The target is a DNA-directed RNA polymerase subunit from Dipnotetrapodomorpha, possibly a single domain of it.

Target sequence: MFVLVEMVDTVRIPPWQFERKLNDSIAEELNKKLANKVVYNVGLCICLFDITKLEDAYVFPGDGASHTKVHFRYVVFHPFLDEILIGKIKGCSPEGVHVSLGFFDDILIPPESLQQPAKFDEAEQVWVWEYETEEGAHDLYMDTGEEIRFRVVDESFVDTSPTGPSSAEAASSSEELPKKEAPYTLVVS

Starting minibinder: QANIEVVKRTPLFETLDEARIRELYLEFKRWLSEDDFSSEFKGFTKEAFRALLAAFEQELERLQ

Modelled complex:
């Protein structure tokens, strides 16, 4: 579920932070930049683990801020394929069952991966597993808040880099109401 | 984000011995118990830390 990712970045420390310890200022700036954010092809960044190396700091003329090249390790959520996770049902749609881990919500169980036979109730907006035992027919509703155990089958990263200013403005039009693409999604079974 | 260089990725516990894992577990457990919203202000969530702490507990149990 969690990995350590070694990274290198140049951290800018504004002048009003110079009186603080450098490591504390760097940790704060790294967490502001990365914590709870998705880095493309890396995963969801959770928290700074440690700083492994600080290169020499310097101040650019006219900027007034300190710039330090920092080598650090970050705790990242990036589950392995076939890893078993436990989460809670967030809701249902015709696309399947949406699951949450609390800190990460972009998890989909597609309809074909549900326990069969499965039926989508359009009125209640819920998936139902209808199964039979010798004692009769039973329904298991995929209700919001229920705990569910699932396996990671696939993942997707979306590059959110803008292609141009006019594209961003056009994307906000009503005709092009952009489907909010999550930067990191999991498909599970 | 575009300028961040990724050097290496390792599973969280692969490079940590049991003593280090236990030390970090106790530190994170103490931090979570403080009931401090400043953790969320720093960009963290309590849910993420609970999941991380649970991962530490599972690994310590495996090492017994």
């Amino acid at each position: 579920m969690f990995v350590l990712v070694e990274m290198v970045d140049t951290v800018r420390i504004p002048p009003w932070q110079f009186e603080r310890k450098l490591n504390d200022s760097i940790a704060e700036e790294l967490n502001k930049k990365l914590a709870n954010k998705v880095v493309y092809n890396v995963g969801l960044c959770i928290c700074l683990f440690d700083i492994t190396k600080l290169e020499d700091a310097y101040v650019f003329p006219g900027d007034g801020a300190s710039h330090t090249k920092v080598h650090f390790r970050y705790v990242v959520f990036h589950p392995f394929l076939d890893e078993i996770l436990i989460g809670k049902i967030k809701g249902c749609s015709p696309e399947g069952v949406h699951v949450s881990l609390g800190f990460f919500d972009d998890i989909l169980i597609p309809p074909e991966s549900l326990q069969q036979p499965a039926k989508f109730d359009e009125a209640e907006q819920v998936w139902v597993w209808e199964y039979e035992t010798e004692e009769g027919a039973h329904d298991l509703y995929m209700d919001t808040g229920e705990e569910i155990r699932f396996r990671v089958v696939d993942e997707s990263f979306v590059d959110t880099s803008p292609t141009g200013p006019s594209s961003a403005e056009a994307a906000s039009s009503s005709e092009e109401l952009p489907k909010k693409e999550a930067p990191y999604t999991l498909v599970v079974s | 984000q575009a300028n961040i260089e990724v050097v290496k990725r390792t599973p969280l516990f692969e490079t940590l011995d049991e003593a280090r894992i236990r030390e970090l577990y106790l530190e994170f457990k103490r931090w979570l118990s403080e009931d401090d919203f400043s953790s969320e202000f720093k960009g963290f969530t309590k849910e993420a830390f609970r999941a991380l702490l649970a991962a530490f507990e599972q690994e310590l149990e495996r090492l017994q």

All structures and binding effects described here come from computation; none was measured in a laboratory.

## Round 1: positions 7, 8 and 16

The combination p.Val7Arg + p.Lys8Asn + p.Leu16Val is predicted to be neutral, so the starting design stays. Binder positions 7 and 8 lie in a strand and hydrogen-bond, backbone to backbone, with target Glu6, which the new residues do equally well. Arg7 adds packing on target Val8, and loop residue Val16 still meets target Phe49. Preserving the main-chain pairing probably explains the tolerance.

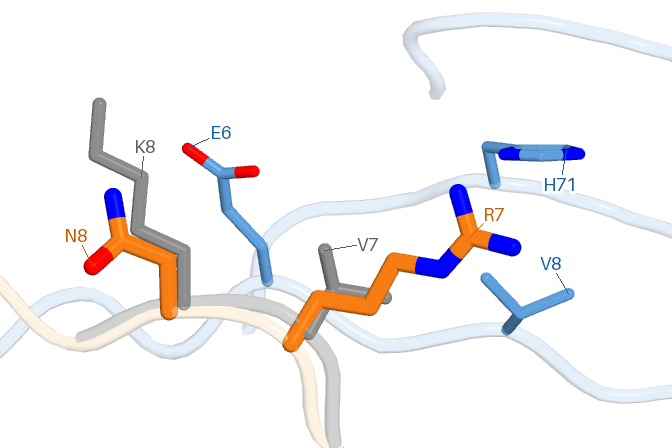
Binder p.Val7Arg + p.Lys8Asn near target Glu6 and Val8, with old side chains gray, new ones orange and target residues blue. Here and below, any dashes link polar atoms that lie close in one sampled model; the discussion ignores those that don't recur across predictions.

## Round 2: positions 4, 9 and 49

With p.Ile4His + p.Arg9Pro + p.Phe49Asp, computed binding goes down sharply, and no reliable complex emerges. Binder Ile4 had packed against target Met7, Asp9, Lys33 and Leu34, and Arg9 against target Val5 and Val42; the binder's Phe49 only grazed target Cys47. Proline may distort the strand, while histidine and aspartate replace hydrophobic side chains with polar ones. Any of them could be responsible.

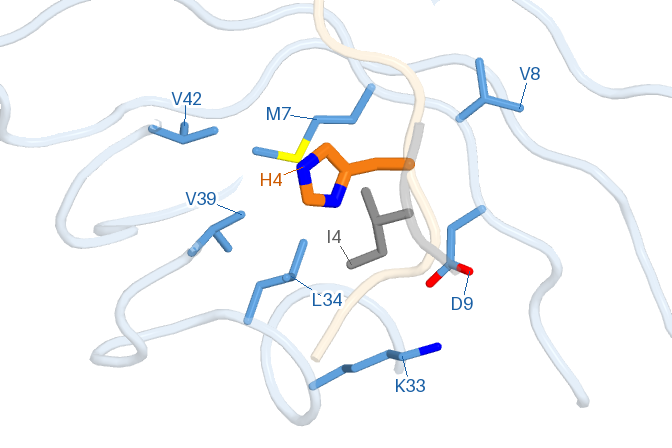
Binder p.Ile4His with target Met7, Asp9, Lys33 and Leu34.

## Round 3: positions 11, 42 and 48

The variant p.Pro11Glu + p.Lys42Gln + p.Ala48Tyr is a much poorer predicted binder. Glu11 keeps proline's contact with target Phe80, and Gln42 picks up target Lys32. In the binder's second helix, Ala48 fitted against target Ile46 and Phe103, but tyrosine reaches only Phe103. Neighbouring binder residues lose target Cys47 and Gly102, suggesting that the ring is too bulky and displaces the helix.

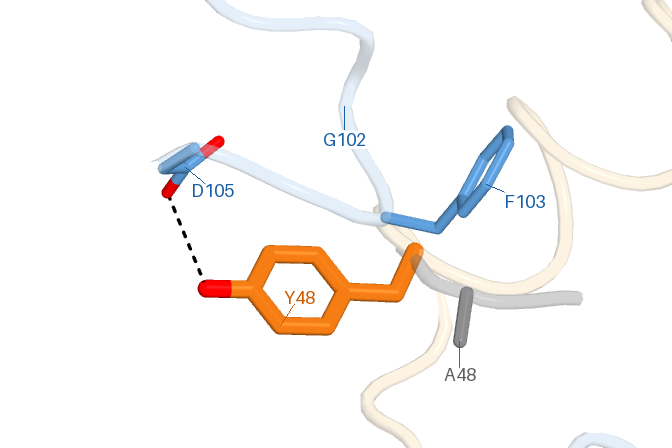
Binder p.Ala48Tyr near target Gly102 and Phe103, with the old binder superposed on the new pose.

## Round 4: positions 10, 45 and 52

Predicted affinity is lower for p.Thr10Trp + p.Thr45Phe + p.Leu52Tyr. Trp10 retains the backbone bond to target Leu4 and adds packing on Leu4, Glu6 and Arg73. Phe45 reaches target Ala35, and Tyr52 meets target Phe2 and Val75 as leucine did. These contacts do not explain the decline, although binder Phe44 moves off target Cys47, perhaps to accommodate the added bulk.

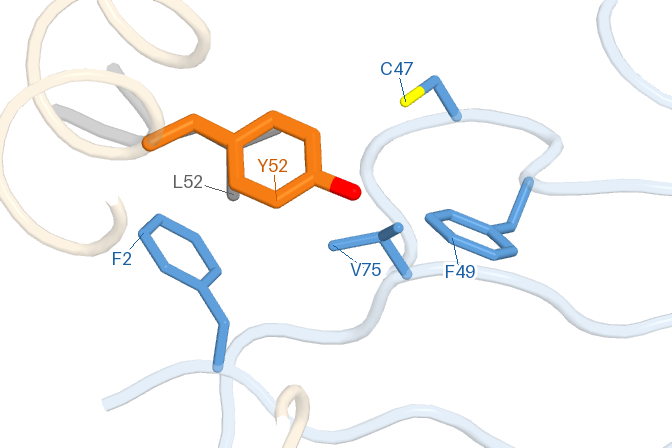
Binder p.Leu52Tyr with target Phe2 and Val75.

## Round 5: positions 9, 16 and 48

Together, p.Arg9Leu + p.Leu16Gly + p.Ala48Val are predicted to be deleterious. Leu9 keeps target Val5 but gives up Val42 and arginine's hydrogen bond to the Asn41 backbone. Gly16 has no side chain to cover target Phe49. Val48 adds target Phe2, yet binder Phe44 and Glu47 lose contacts nearby. The cost could lie in the strand, the loop or the helix.

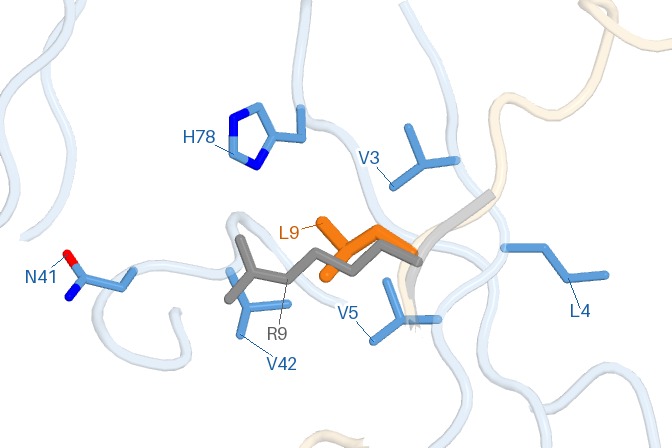
Binder p.Arg9Leu with target Val5, Asn41 and Val42.

## Round 6: positions 47 and 51

Computed binding goes down with p.Glu47Leu + p.Ala51Gly, both in the second helix. Leu47 covers target Gly102 and Phe103 as glutamate did. Ala51 had rested against target Phe2 and Phe103, which glycine scarcely reaches. Glycine is the likelier cause, since it removes a methyl group from between aromatic rings and also tends to destabilize helices.

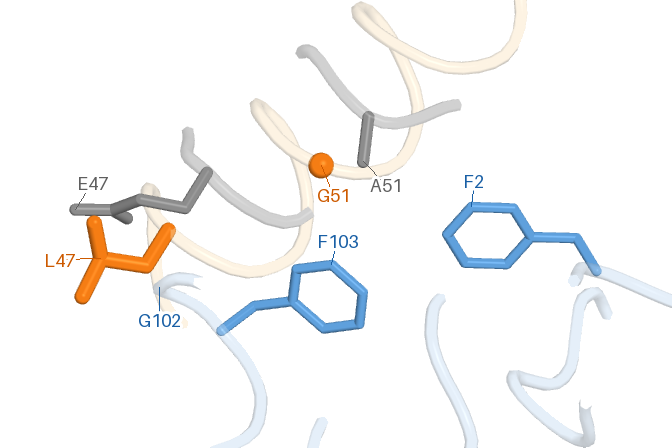
Binder p.Glu47Leu + p.Ala51Gly with target Phe2, Gly102 and Phe103.

## Round 7: positions 5, 16 and 52

The set p.Glu5Asp + p.Leu16His + p.Leu52Gln gives a poorer predicted binder. Asp5 preserves the backbone bond to target Val8. His16 lets go of target Phe49, though binder Leu12 and Asp17 now touch it. Gln52 leaves target Phe2 and Val75 for Ile46 and Phe103, and binder Glu47 loses its contacts. A polar amide probably suits leucine's hydrophobic site badly.

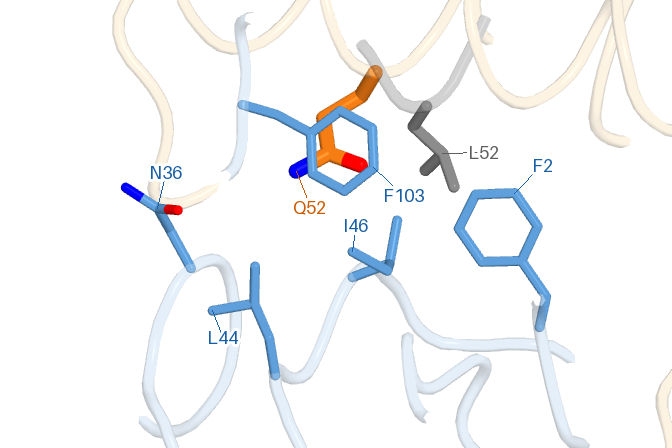
Binder p.Leu52Gln with target Phe2, Ile46 and Phe103, the old binder overlaid on the new pose.

## Round 8: positions 12, 42 and 51

For p.Leu12Met + p.Lys42Asp + p.Ala51Arg, predicted affinity is lower. Met12 extends to target Phe49 and Val75 but loses leucine's backbone bond to Phe2, just past the binder strand. Asp42 makes no lasting contact. Arg51 reaches target Met1, Leu101 and the Ile86 backbone while leaving Phe103, and binder Ala55 comes off target Phe2. Longer reach apparently fails to make up for the original close fit.

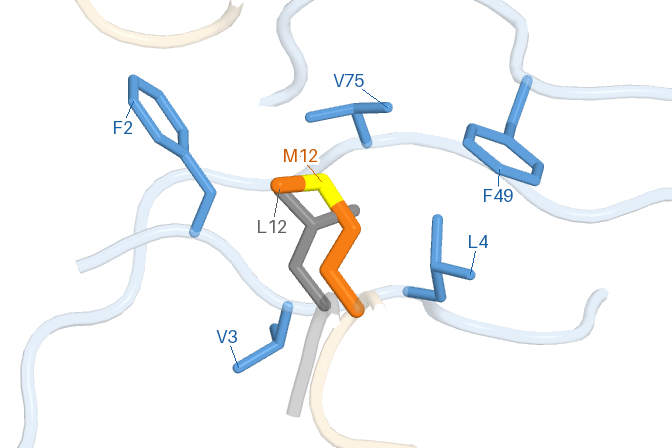
Binder p.Leu12Met with target Phe2, Leu4, Phe49 and Val75.

## Round 9: positions 43, 44 and 52

The replacements p.Gly43Tyr + p.Phe44Lys + p.Leu52Glu are predicted to be strongly deleterious, leaving the binder's placement uncertain. Gly43 hardly touched the target, but Phe44 lay against target Asn31, Ala35 and Cys47, and Leu52 against Phe2 and Val75. Putting charges at both hydrophobic helix positions plausibly makes them costly to bury.

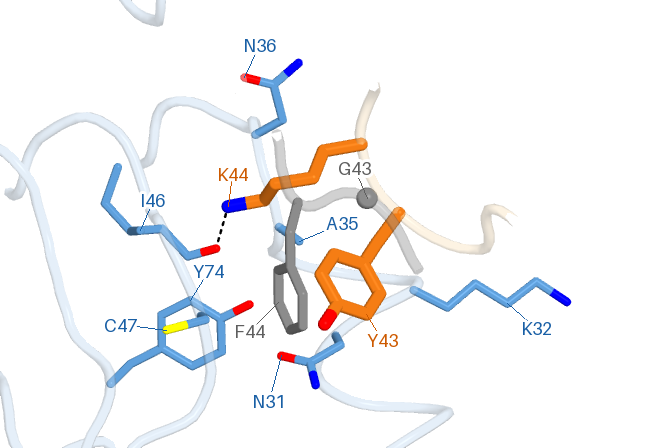
Binder p.Gly43Tyr + p.Phe44Lys near target Asn31, Ala35 and Cys47.

## Round 10: positions 12, 44 and 51

Computed binding goes down steeply for p.Leu12Trp + p.Phe44Thr + p.Ala51Ser, and the complex cannot be modelled with confidence. Tryptophan may crowd leucine's place against target Phe2 and Leu4. Thr44 offers less hydrophobic surface than phenylalanine, and Ser51 brings a hydroxyl toward target Phe2 and Phe103. Their separate effects cannot be untangled.

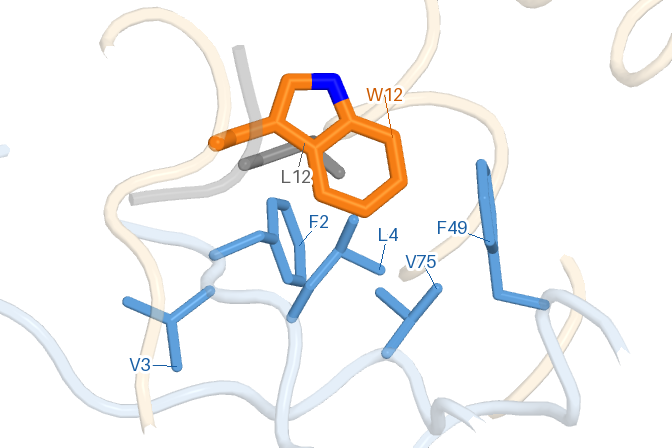
Binder p.Leu12Trp with target Phe2, Leu4 and Phe49.

## Round 11: positions 9 and 38

The pair p.Arg9Ile + p.Ser38Ala is predicted to be beneficial and becomes the best design so far. Ile9 packs on target Val3 and Val5, giving up Val42 and the bond to Asn41. Binder loop position 38 has no stable target contact before or after. Beta-branched isoleucine favors strands and suits these valines, which may distinguish it from the leucine of round 5, though neither was tested alone.

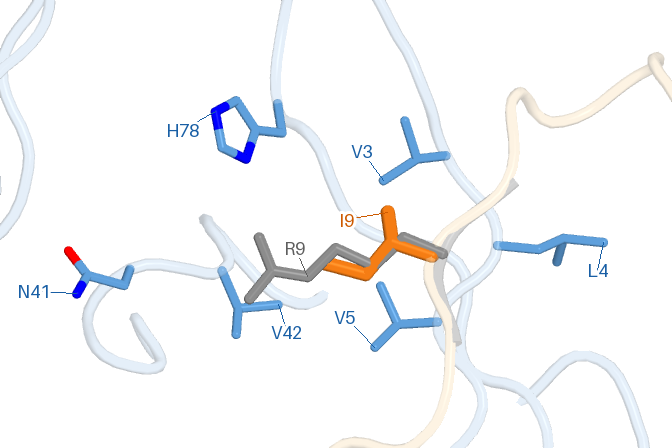
Binder p.Arg9Ile with target Val3, Val5, Asn41 and Val42.

## Round 12: positions 41, 44 and 47

Adding p.Phe41Tyr + p.Phe44Ile + p.Glu47Leu makes a better predicted binder, and all three are carried forward. Tyr41 loses a marginal contact with target Asn31. In the preceding design, Phe44 only brushed target Asn36 and Phe103; Ile44 now settles against Asn31 and Cys47. Leu47 keeps target Gly102 and Phe103, presumably a better home for it than for a charged residue. Its presence here strengthens the suspicion against Gly51 in round 6.

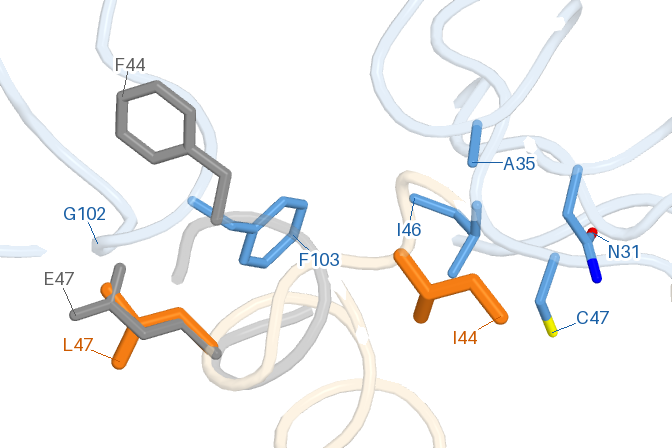
Binder p.Phe44Ile + p.Glu47Leu with target Asn31, Cys47, Gly102 and Phe103, the old binder superposed on the new pose.

## Round 13: positions 6, 12 and 52

Predicted affinity is far lower with p.Val6Leu + p.Leu12Ile + p.Leu52Gly, and no dependable binding arrangement is found. The first two are chemically mild but change the shapes presented to target Val5 and Val42, and to Phe2 and Leu4, respectively. Gly52 removes the whole side chain that met target Phe2 and Val75, making it the leading suspect.

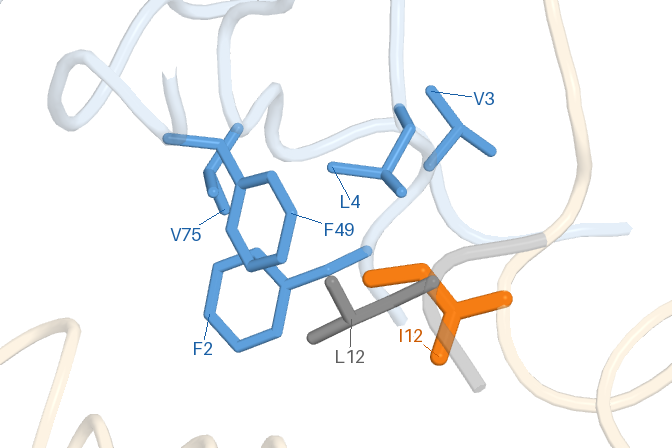
Binder p.Leu12Ile with target Phe2, Val3 and Leu4.

## Round 14: positions 24, 39 and 45

With p.Leu24Ala + p.Ser39Asp + p.Thr45Met, computed binding goes up, giving a new best design so far. Ala24, in the first helix, still touches target Phe49, and Asp39 stays clear of the target. Met45 adds target Ile46 to threonine's contact with Asn36. Binder Arg20 now packs on target Phe49 and forms a salt bridge with Asp50, albeit near the positive Arg73; perhaps the smaller Ala24 lets it approach. Meanwhile, binder Ile44 loses target Asn31 and Cys47, and Leu47 loses Phe103.

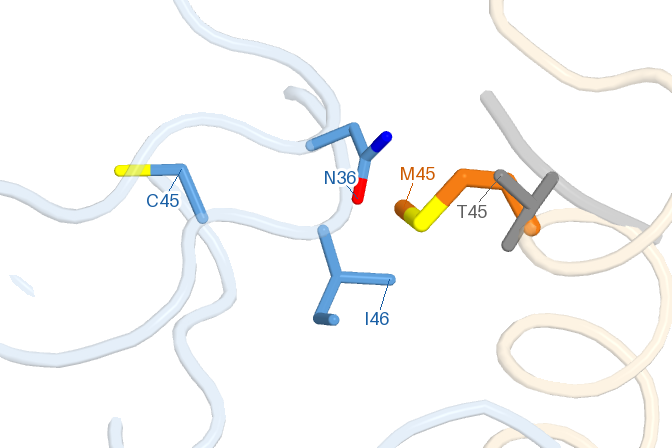
Binder p.Thr45Met with target Asn36, Cys45 and Ile46.

## Round 15: positions 8, 9 and 20

Predicted affinity is essentially unchanged by p.Lys8Ser + p.Ile9Thr + p.Arg20Glu, and they are not kept. Ser8 retains the backbone pairing with target Glu6 and adds a hydrogen bond to it. Thr9, also beta-branched, still meets target Val3 and Val5. Glu20 loses all of arginine's contacts, so either the salt bridge adds little beside target Arg73, or the other replacements compensate.

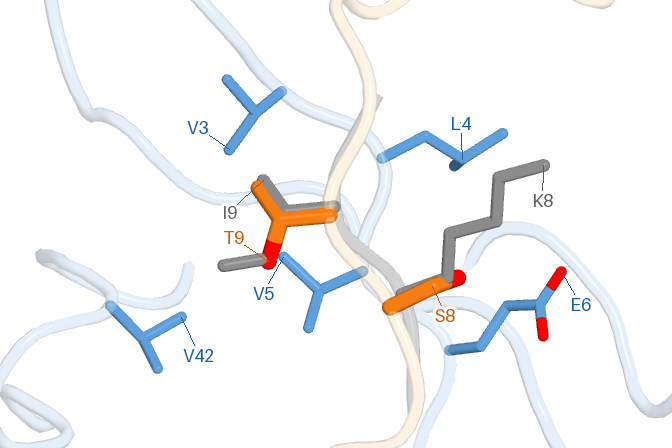
Binder p.Lys8Ser + p.Ile9Thr with target Val3, Val5 and Glu6.

## Round 16: positions 2, 4 and 31

The combination p.Ala2Pro + p.Ile4Val + p.Trp31Arg is predicted to be beneficial and is retained. Where Ala2 had no settled contact, Pro2 packs on target Lys33, Leu34 and Lys37. Val4 cedes target Lys33 and Leu34, keeps Met7 and Asp9, and gains Val39. Binder Asn3 now hydrogen-bonds to target Lys33, and Gln1 reaches Val158 and Pro183, suggesting that proline helps order the N-terminus. Arg31, like tryptophan, only skims the target, while binder Glu40 and Tyr41 lose contacts with target Lys32 and Asn31.

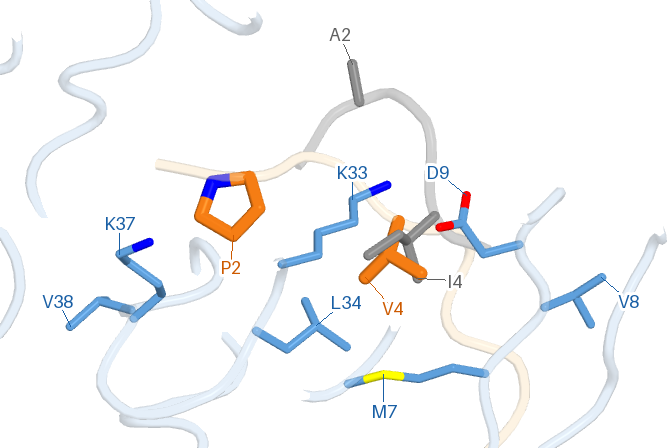
Binder p.Ala2Pro + p.Ile4Val with target Met7, Asp9, Lys33, Leu34 and Lys37.

## The final design and what the target wants

The best design overall combines the replacements of rounds 11, 12, 14 and 16. It is a far better predicted binder than the start, with a confidently modelled interface.

Final sequence: QPNVEVVKITPLFETLDEARIREAYLEFKRRLSEDDFADEYKGIMKLAFRALLAAFEQELERLQ

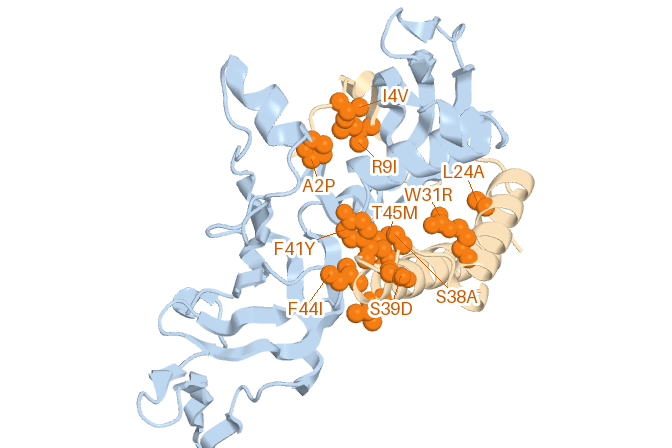
The final complex, with the target pale blue, the binder pale orange and side chains that differ from the start as orange spheres.

The predictions favor a binder whose residues 5 to 12 pair, backbone to backbone, with target residues 2 to 8. Binder positions 7 and 8 tolerate some variety, position 9 appears to prefer a beta-branched residue against target Val3 and Val5, and Leu12 is best kept beside Phe2 and Leu4. At the binder's N-terminus, Pro2 with Val4 is favored.

The second helix should offer a closely fitting hydrophobic face to target Phe2, Ile46, Val75 and Phe103: alanine at binder positions 48 and 51, leucine at 52, and aliphatic residues such as Ile44, Met45 and Leu47 alongside. Target Phe49 is well served by leucine or valine at binder position 16, supported by Ala24; the Arg20 salt bridge seems dispensable.

Because replacements always came in groups, these preferences are inferences. The predictions argue against proline at binder position 9, bulk at 48 or 51, charged or polar residues at 44 or 52, and glycine at 16, 51 or 52. Extra contacts are a poor guide when they come at the expense of strand pairing or the seating of the helix.